# Shaping a nanobody for a DUF6894 protein

A phenylalanine sits in a loop of the target, a DUF6894 domain-containing protein, at a site that also spans strands and a helix.

Target sequence: MRYYFDIADDFLAVSDSEGTEYASLEVATKEAIIAVTSIARDVFTSKGSQVTVTVRNEDRPLFEMTVRMARRQLD

Starting nanobody: QVQLQESGGGLVQAGGSLRLSCAASGNDSGPSFDGWYRQAPGKEREFVAGIIIIIKSLADSVKGRFTISRDNAKNTVYLQMNSLKPEDTAVYYCAARLYGREGDYWGQGTQVTVSS

The predicted pose of the binder on its target:
Amino acid sequence: MRYYFDIADDFLAVSDSEGTEYASLEVATKEAIIAVTSIARDVFTSKGSQVTVTVRNEDRPLFEMTVRMARRQLD
Amino acid sequence: QVQLQESGGGLVQAGGSLRLSCAASGNDSGPSFDGWYRQAPGKEREFVAGIIIIIKSLADSVKGRFTISRDNAKNTVYLQMNSLKPEDTAVYYCAARLYGREGDYWGQGTQVTVSS
């Protein structure tokens, strides 16, 4: 089945035009997690705070996942 | 610093194919949004295609005809252009947006001319 990953963060929004074939939604979800966490590292080191991936099939959006960074000063 | 070099442009007949390459050099290795843009005479520069990690975005006018890919070992992004039309005639630029860097990095451009 074909799944599409759209990315939005503090700096960039990209819509997946091509998509990728995956054996299952479970496999697609793991790949989306890898993608969003890889992007999050660079967003956070660049003073951004949030990255969201939206997982779609050909018909509709299925769910989204958000990685957020928050820093709290400690004494 | 990132330096980008386009290659592969040229003259081709309508219905033909070309493959553009954008080789990046420099010491910044994080994920980037690498894109192709084009500008025809008298027109504004327009987005053609971009890639970040496995995510590929194409402009509506080129979907089904163009594909984008990356070879990480060569730090090179490719634009495969098939079923070319005269309206695809433009200077094609590659660009890289590295997170945390001010502005985009741009190549010098490569001419693509599609004759009817």

Structures and binding outcomes here are all predictions, and nothing was measured. Numbering is sequential along each chain. Each trial mutates the reference, the best binder so far, in its binding loops, CDR1 to CDR3.

## Trial 1

Does Y99F in CDR3 leave binding unchanged?

Result: No, predicted binding rises sharply, and this becomes the reference. Tyrosine hydrogen-bonds to target D9. Phenylalanine gives up that bond but reaches target I7, A8 and V14, keeping L12 and I39. Losing the hydroxyl probably lets the ring settle among these nonpolar residues. Binder G100 also gains backbone bonds to target D9 and K47.

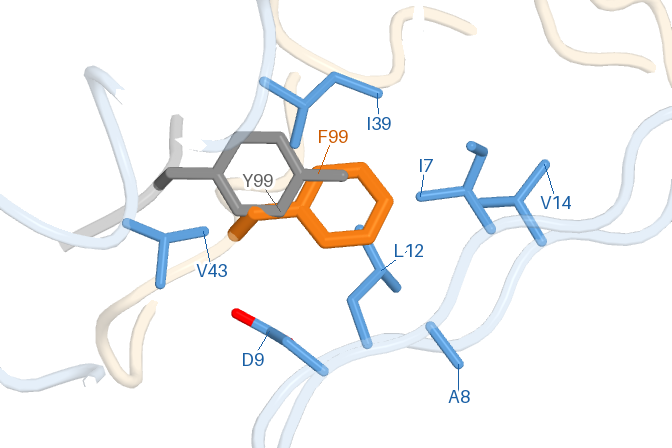
Y99F near target I7, D9, L12 and I39, with the old side chain gray, the new one orange and target residues blue. Only one of the repeated predictions is pictured each time, with dashes for its possible hydrogen bonds; only those that persist from model to model count as bonds in the text.

## Trial 2

Are L58Y in CDR2 and L98R in CDR3 likely to hurt binding?

Result: No, they should help, and both carry forward. Tyrosine keeps the backbone bond to target S17, lies against S17 and E18, and hydrogen-bonds to E18. Arginine replaces a marginal leucine contact with a salt bridge to target D42. Either could account for the gain.

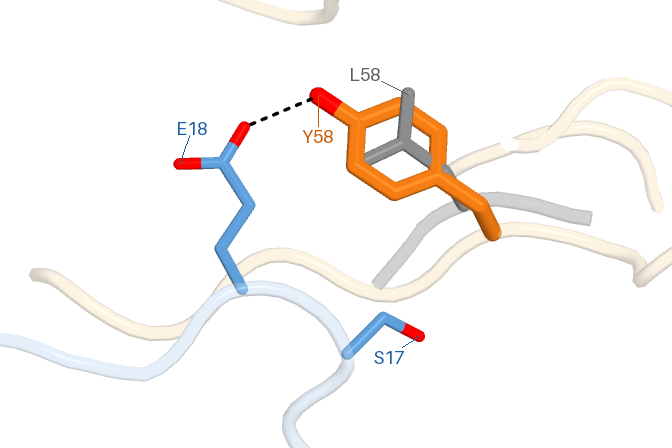
L58Y beside target S17 and E18.

## Trial 3

How do I52L in CDR2 and G100K and R101Y in CDR3 change binding?

Result: They severely erode predicted binding. Leucine still touches target I39, and position 101 has little contact either way. Lysine loses glycine's backbone bonds to target D9, K47 and G48, making it the likeliest cause.

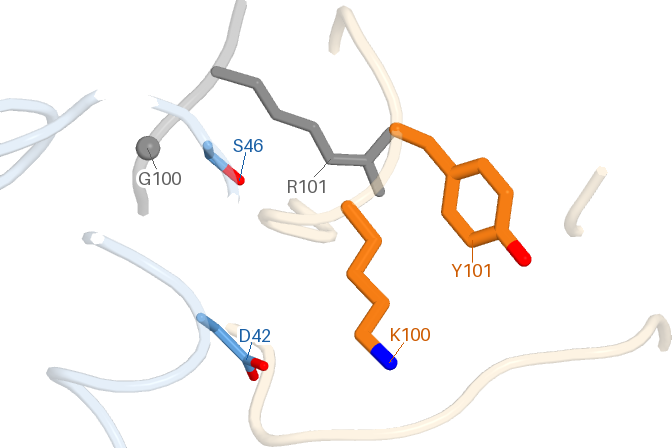
G100K and R101Y with target D42 and S46.

## Trial 4

Where does the variant with P31E (CDR1), K56R (CDR2) and G100S stand?

Result: Far behind the reference in predicted binding. Glutamate adds bonds to target S38 and D42, and arginine to target G19 and T20. Yet even small serine loses glycine's backbone bonds, which may outweigh those additions.

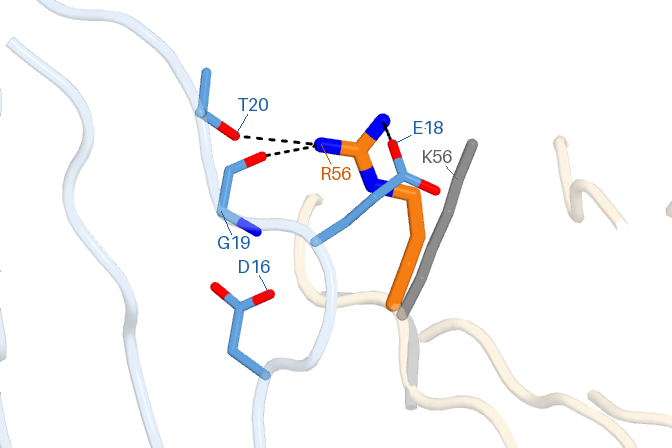
K56R near target E18, G19 and T20.

## Trial 5

Do I52V and the CDR3 mutation R97G leave binding unchanged?

Result: No, predicted binding falls steeply. Valine still meets target I39, but glycine abandons arginine's contact with target L12. Binder R98 loses its salt bridge and G100 its bond to target D9, suggesting a disturbed CDR3.

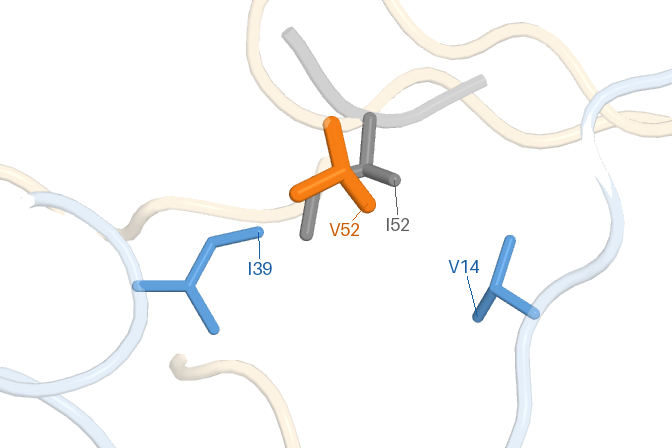
I52V beside target V14 and I39.

## Trial 6

Is E102G in CDR3 likely to hurt?

Result: Yes, predicted binding drops. Glutamate rests against the target's loop phenylalanine, F11, and glycine does not. Binder R101 takes up that contact, but G100 loses its bonds to target K47 and G48, so glutamate may help position the loop.

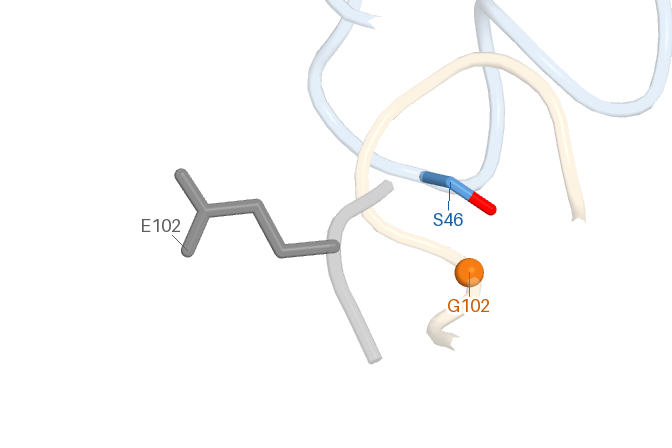
E102G with target S46.

## Trial 7

What do P31N and the CDR2 mutations I53R and I54H do to binding?

Result: They boost predicted binding, giving a new reference. Asparagine keeps proline's contact with target I39 and adds hydrogen bonds to S38 and D42. Arginine stays against target A35 and trades I39 for a bond to S38. Histidine stays against target F5 and bonds to Y22. Polar groups seem to suit these spots, though the credit cannot be divided.

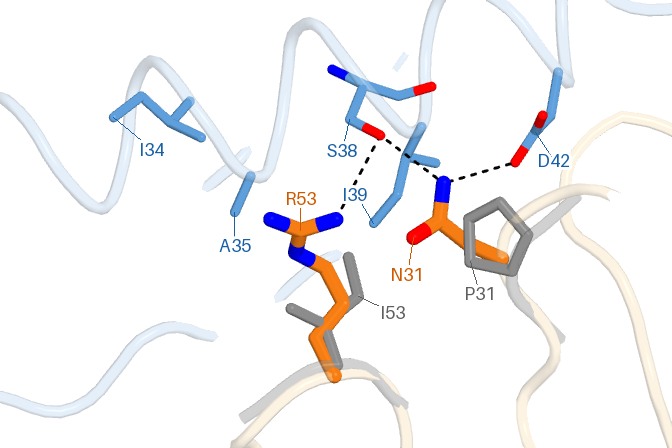
P31N and I53R along target A35, S38, I39 and D42.

## Trial 8

Where does the variant with F33L (CDR1), R98Y and G103E (both CDR3) stand?

Result: About level in predicted binding, so the reference stays. Leucine preserves phenylalanine's nonpolar contacts with target L12 and V14. Binder R98 already lacks its salt bridge in this reference and, like tyrosine, only grazes the target. Position 103 makes no lasting contact.

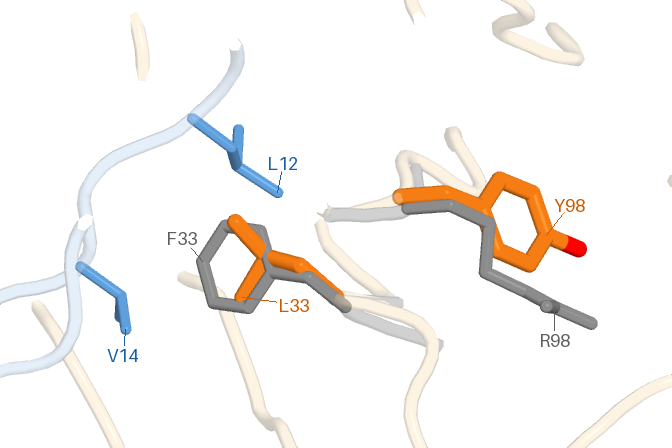
F33L and R98Y with target L12 and V14.

## Trial 9

Does G100V alone leave binding unchanged?

Result: No, predicted binding plunges. The backbone bonds to target D9, S46, K47 and G48 all disappear. This isolates position 100 and suggests that the loop needs glycine's tiny size or backbone freedom.

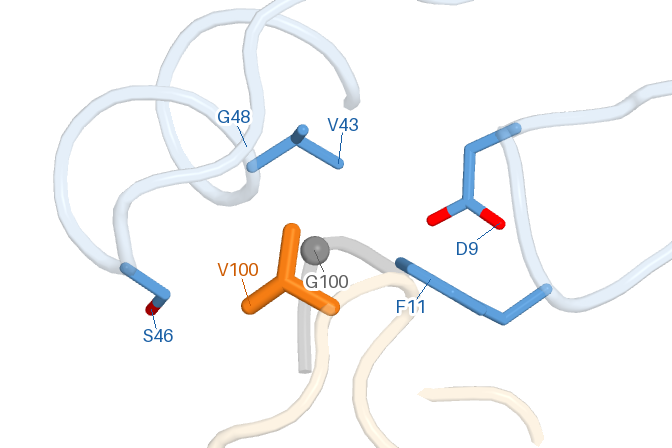
G100V with target D9, S46 and G48.

## Trial 10

Are R98H and F99I likely to hurt?

Result: Yes, badly, by prediction. Histidine gives up only a faint contact. Isoleucine touches target D9, L12 and V43 but misses I7, A8, V14 and I39, so it probably cannot fill the ring's space.

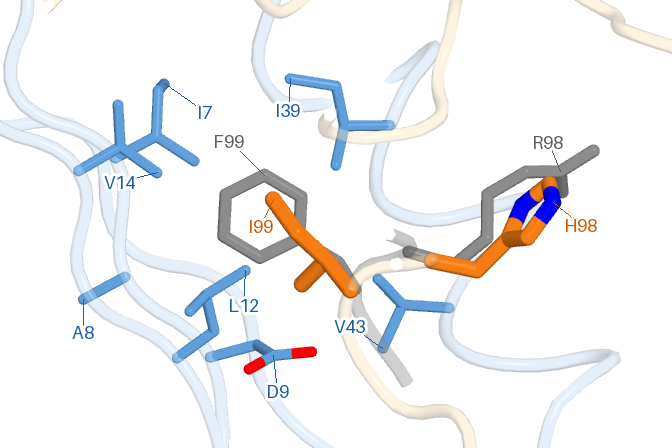
F99I and R98H near target I7, L12, V14 and V43.

## Trial 11

How do G30E in CDR1 and R53M change binding?

Result: Predicted binding stays much as it is, and neither is kept. Position 30 hardly engages the target. Methionine keeps target A35 and swaps arginine's bond to S38 for nonpolar contact with I39, apparently an even trade.

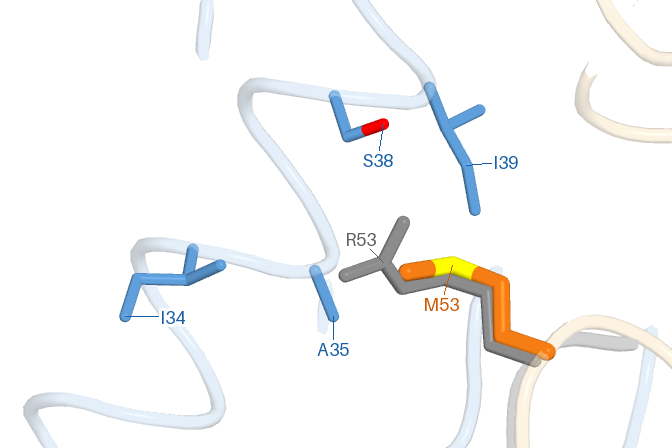
R53M beside target A35, S38 and I39.

## Trial 12

Where does the F33I and R101K variant stand?

Result: Behind the reference in predicted binding. Isoleucine retains target L12 and V14, and lysine firms up contact with F11, so neither obviously explains the drop. Nearby, binder F99 loses target V14 and G100 loses its bond to target G48.

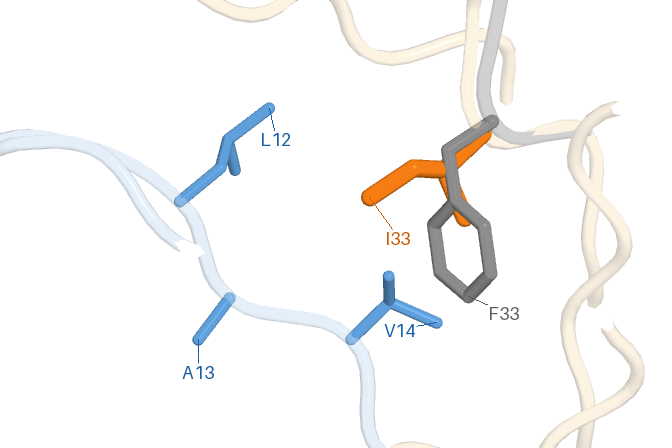
F33I beside target L12, A13 and V14.

## Trial 13

Does F99V leave binding unchanged?

Result: No, predicted binding falls a long way. Valine holds none of the ring's contacts, and binder G100 loses its bond to target D9. Being nonpolar is evidently not enough here.

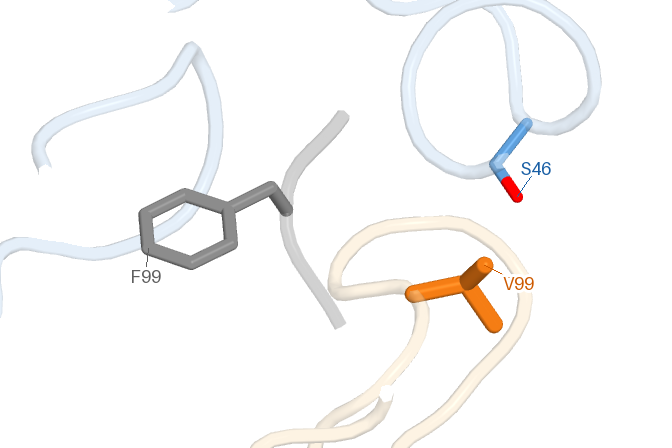
F99V with target S46.

## Trial 14

Are G100D and R101F likely to hurt?

Result: Yes, the predicted loss is large. Phenylalanine, like arginine, merely brushes the target. Aspartate forfeits all of glycine's backbone bonds, as valine does.

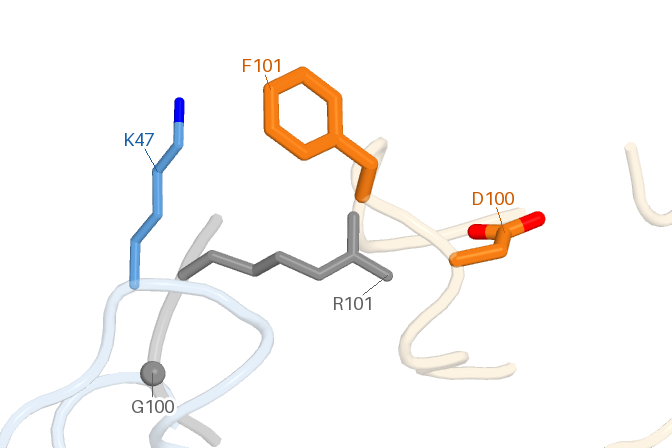
G100D and R101F with target K47.

## Trial 15

What do F99L and G100P do to binding?

Result: They greatly weaken predicted binding. Leucine leaves the ring's nonpolar patch for target F11. Proline, rigid and lacking a backbone NH, keeps none of glycine's bonds. Either could be responsible.

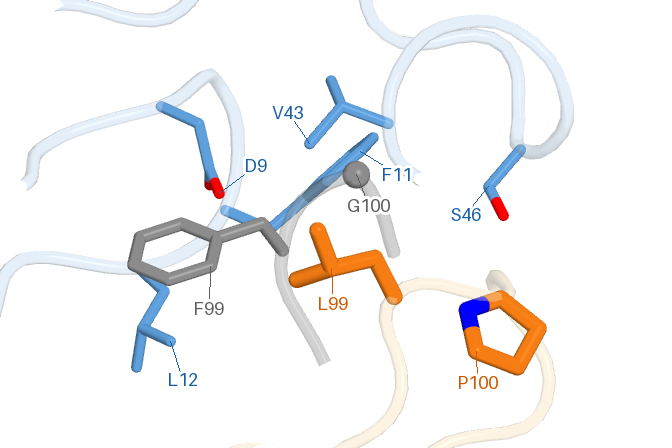
F99L and G100P near target D9, F11 and S46.

## Trial 16

Where does the variant with Y58H, R98N and F99L stand?

Result: Far behind in predicted binding. Histidine still engages target S17 and E18, though without the bond to E18, and asparagine makes no stable contact. Leucine misses the patch even with binder G100 present, making the lost ring the main suspect.

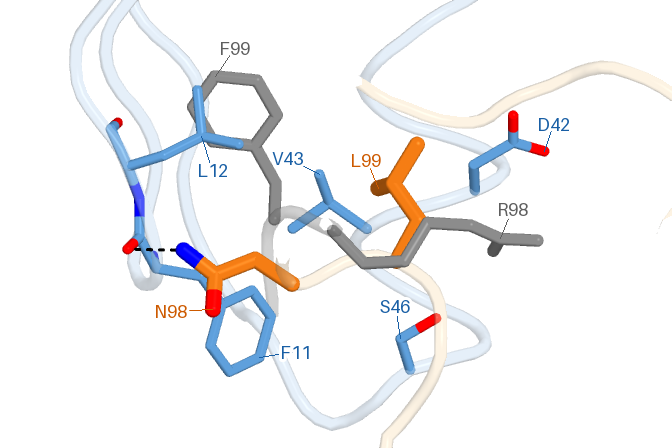
F99L and R98N near target L12, D42 and V43.

## Trial 17

Do N31D, R97G and G100N leave binding unchanged?

Result: No, predicted binding drops heavily. Aspartate loses the bonds to target S38 and D42, perhaps repelled by D42's charge. Position 97 lets go of target L12, and position 100 loses its backbone bonds. Any of these may contribute.

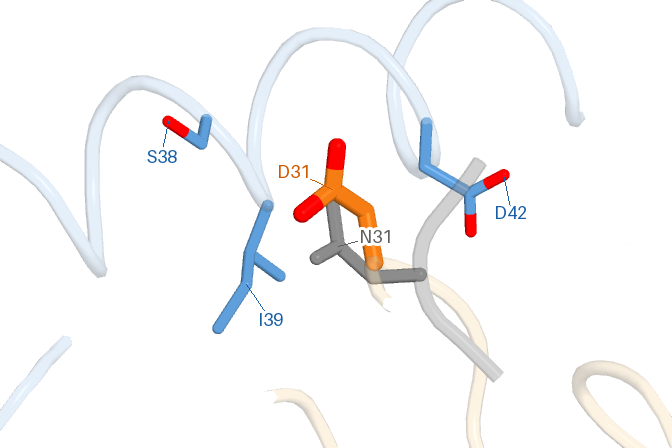
N31D beside target S38, I39 and D42.

## Trial 18

Are N31T, I52V and K56G likely to hurt?

Result: Yes, predicted binding suffers greatly. Threonine bonds to target D42 but not S38, and binder R53 loses its S38 bond too. Valine touches target V14. Glycine keeps the backbone bond to target S17 but loses lysine's contact with E18. The damage may be cumulative.

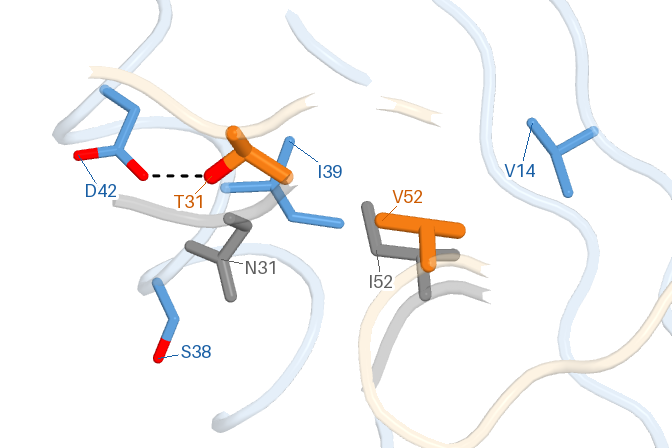
N31T and I52V near target V14, S38 and D42.

## Trial 19

How does K56R alone change binding?

Result: Predicted binding is essentially unchanged, and lysine stays. Both long, positive side chains lie against acidic target E18, with the same backbone bond to S17. This suggests arginine was not the problem in trial 4.

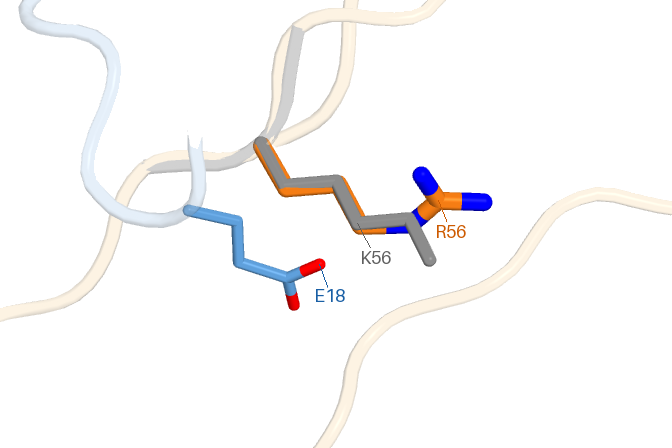
K56R beside target E18.

## What this target wants

The best design comes from trial 7 and carries P31N, I53R, I54H, L58Y, L98R and Y99F. It has a confidently modelled interface and far better predicted binding than the start.

Final nanobody: QVQLQESGGGLVQAGGSLRLSCAASGNDSGNSFDGWYRQAPGKEREFVAGIIRHIKSYADSVKGRFTISRDNAKNTVYLQMNSLKPEDTAVYYCAARRFGREGDYWGQGTQVTVSS

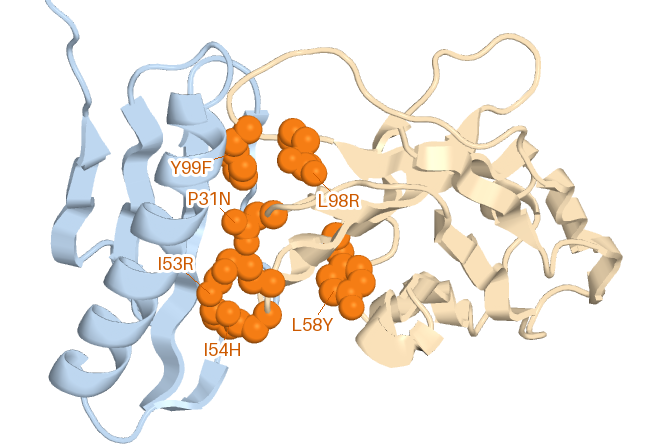
The final complex, with the target pale blue, the binder pale orange and changed side chains as orange spheres.

Above all, the predictions favor binder F99 and G100. Phenylalanine fits the patch around target I7, L12, V14 and I39, while glycine lets the backbone bond to target D9 and the S46 to G48 loop. Binder R97 and E102 appear to support this arrangement against target L12 and F11.

Elsewhere, the predictions favor binder N31 for hydrogen bonds to target S38 and D42, and a nonpolar side chain, phenylalanine or leucine, at 33. In CDR2, the favored set has arginine or methionine at 53, histidine at 54 near target Y22, and lysine or arginine at 56 with tyrosine at 58 beside target E18. Most of these preferences rest on combined mutations.

The predictions argue against tyrosine or aliphatic side chains at binder position 99, any replacement of G100, and glycine at 102 or, less certainly, 97.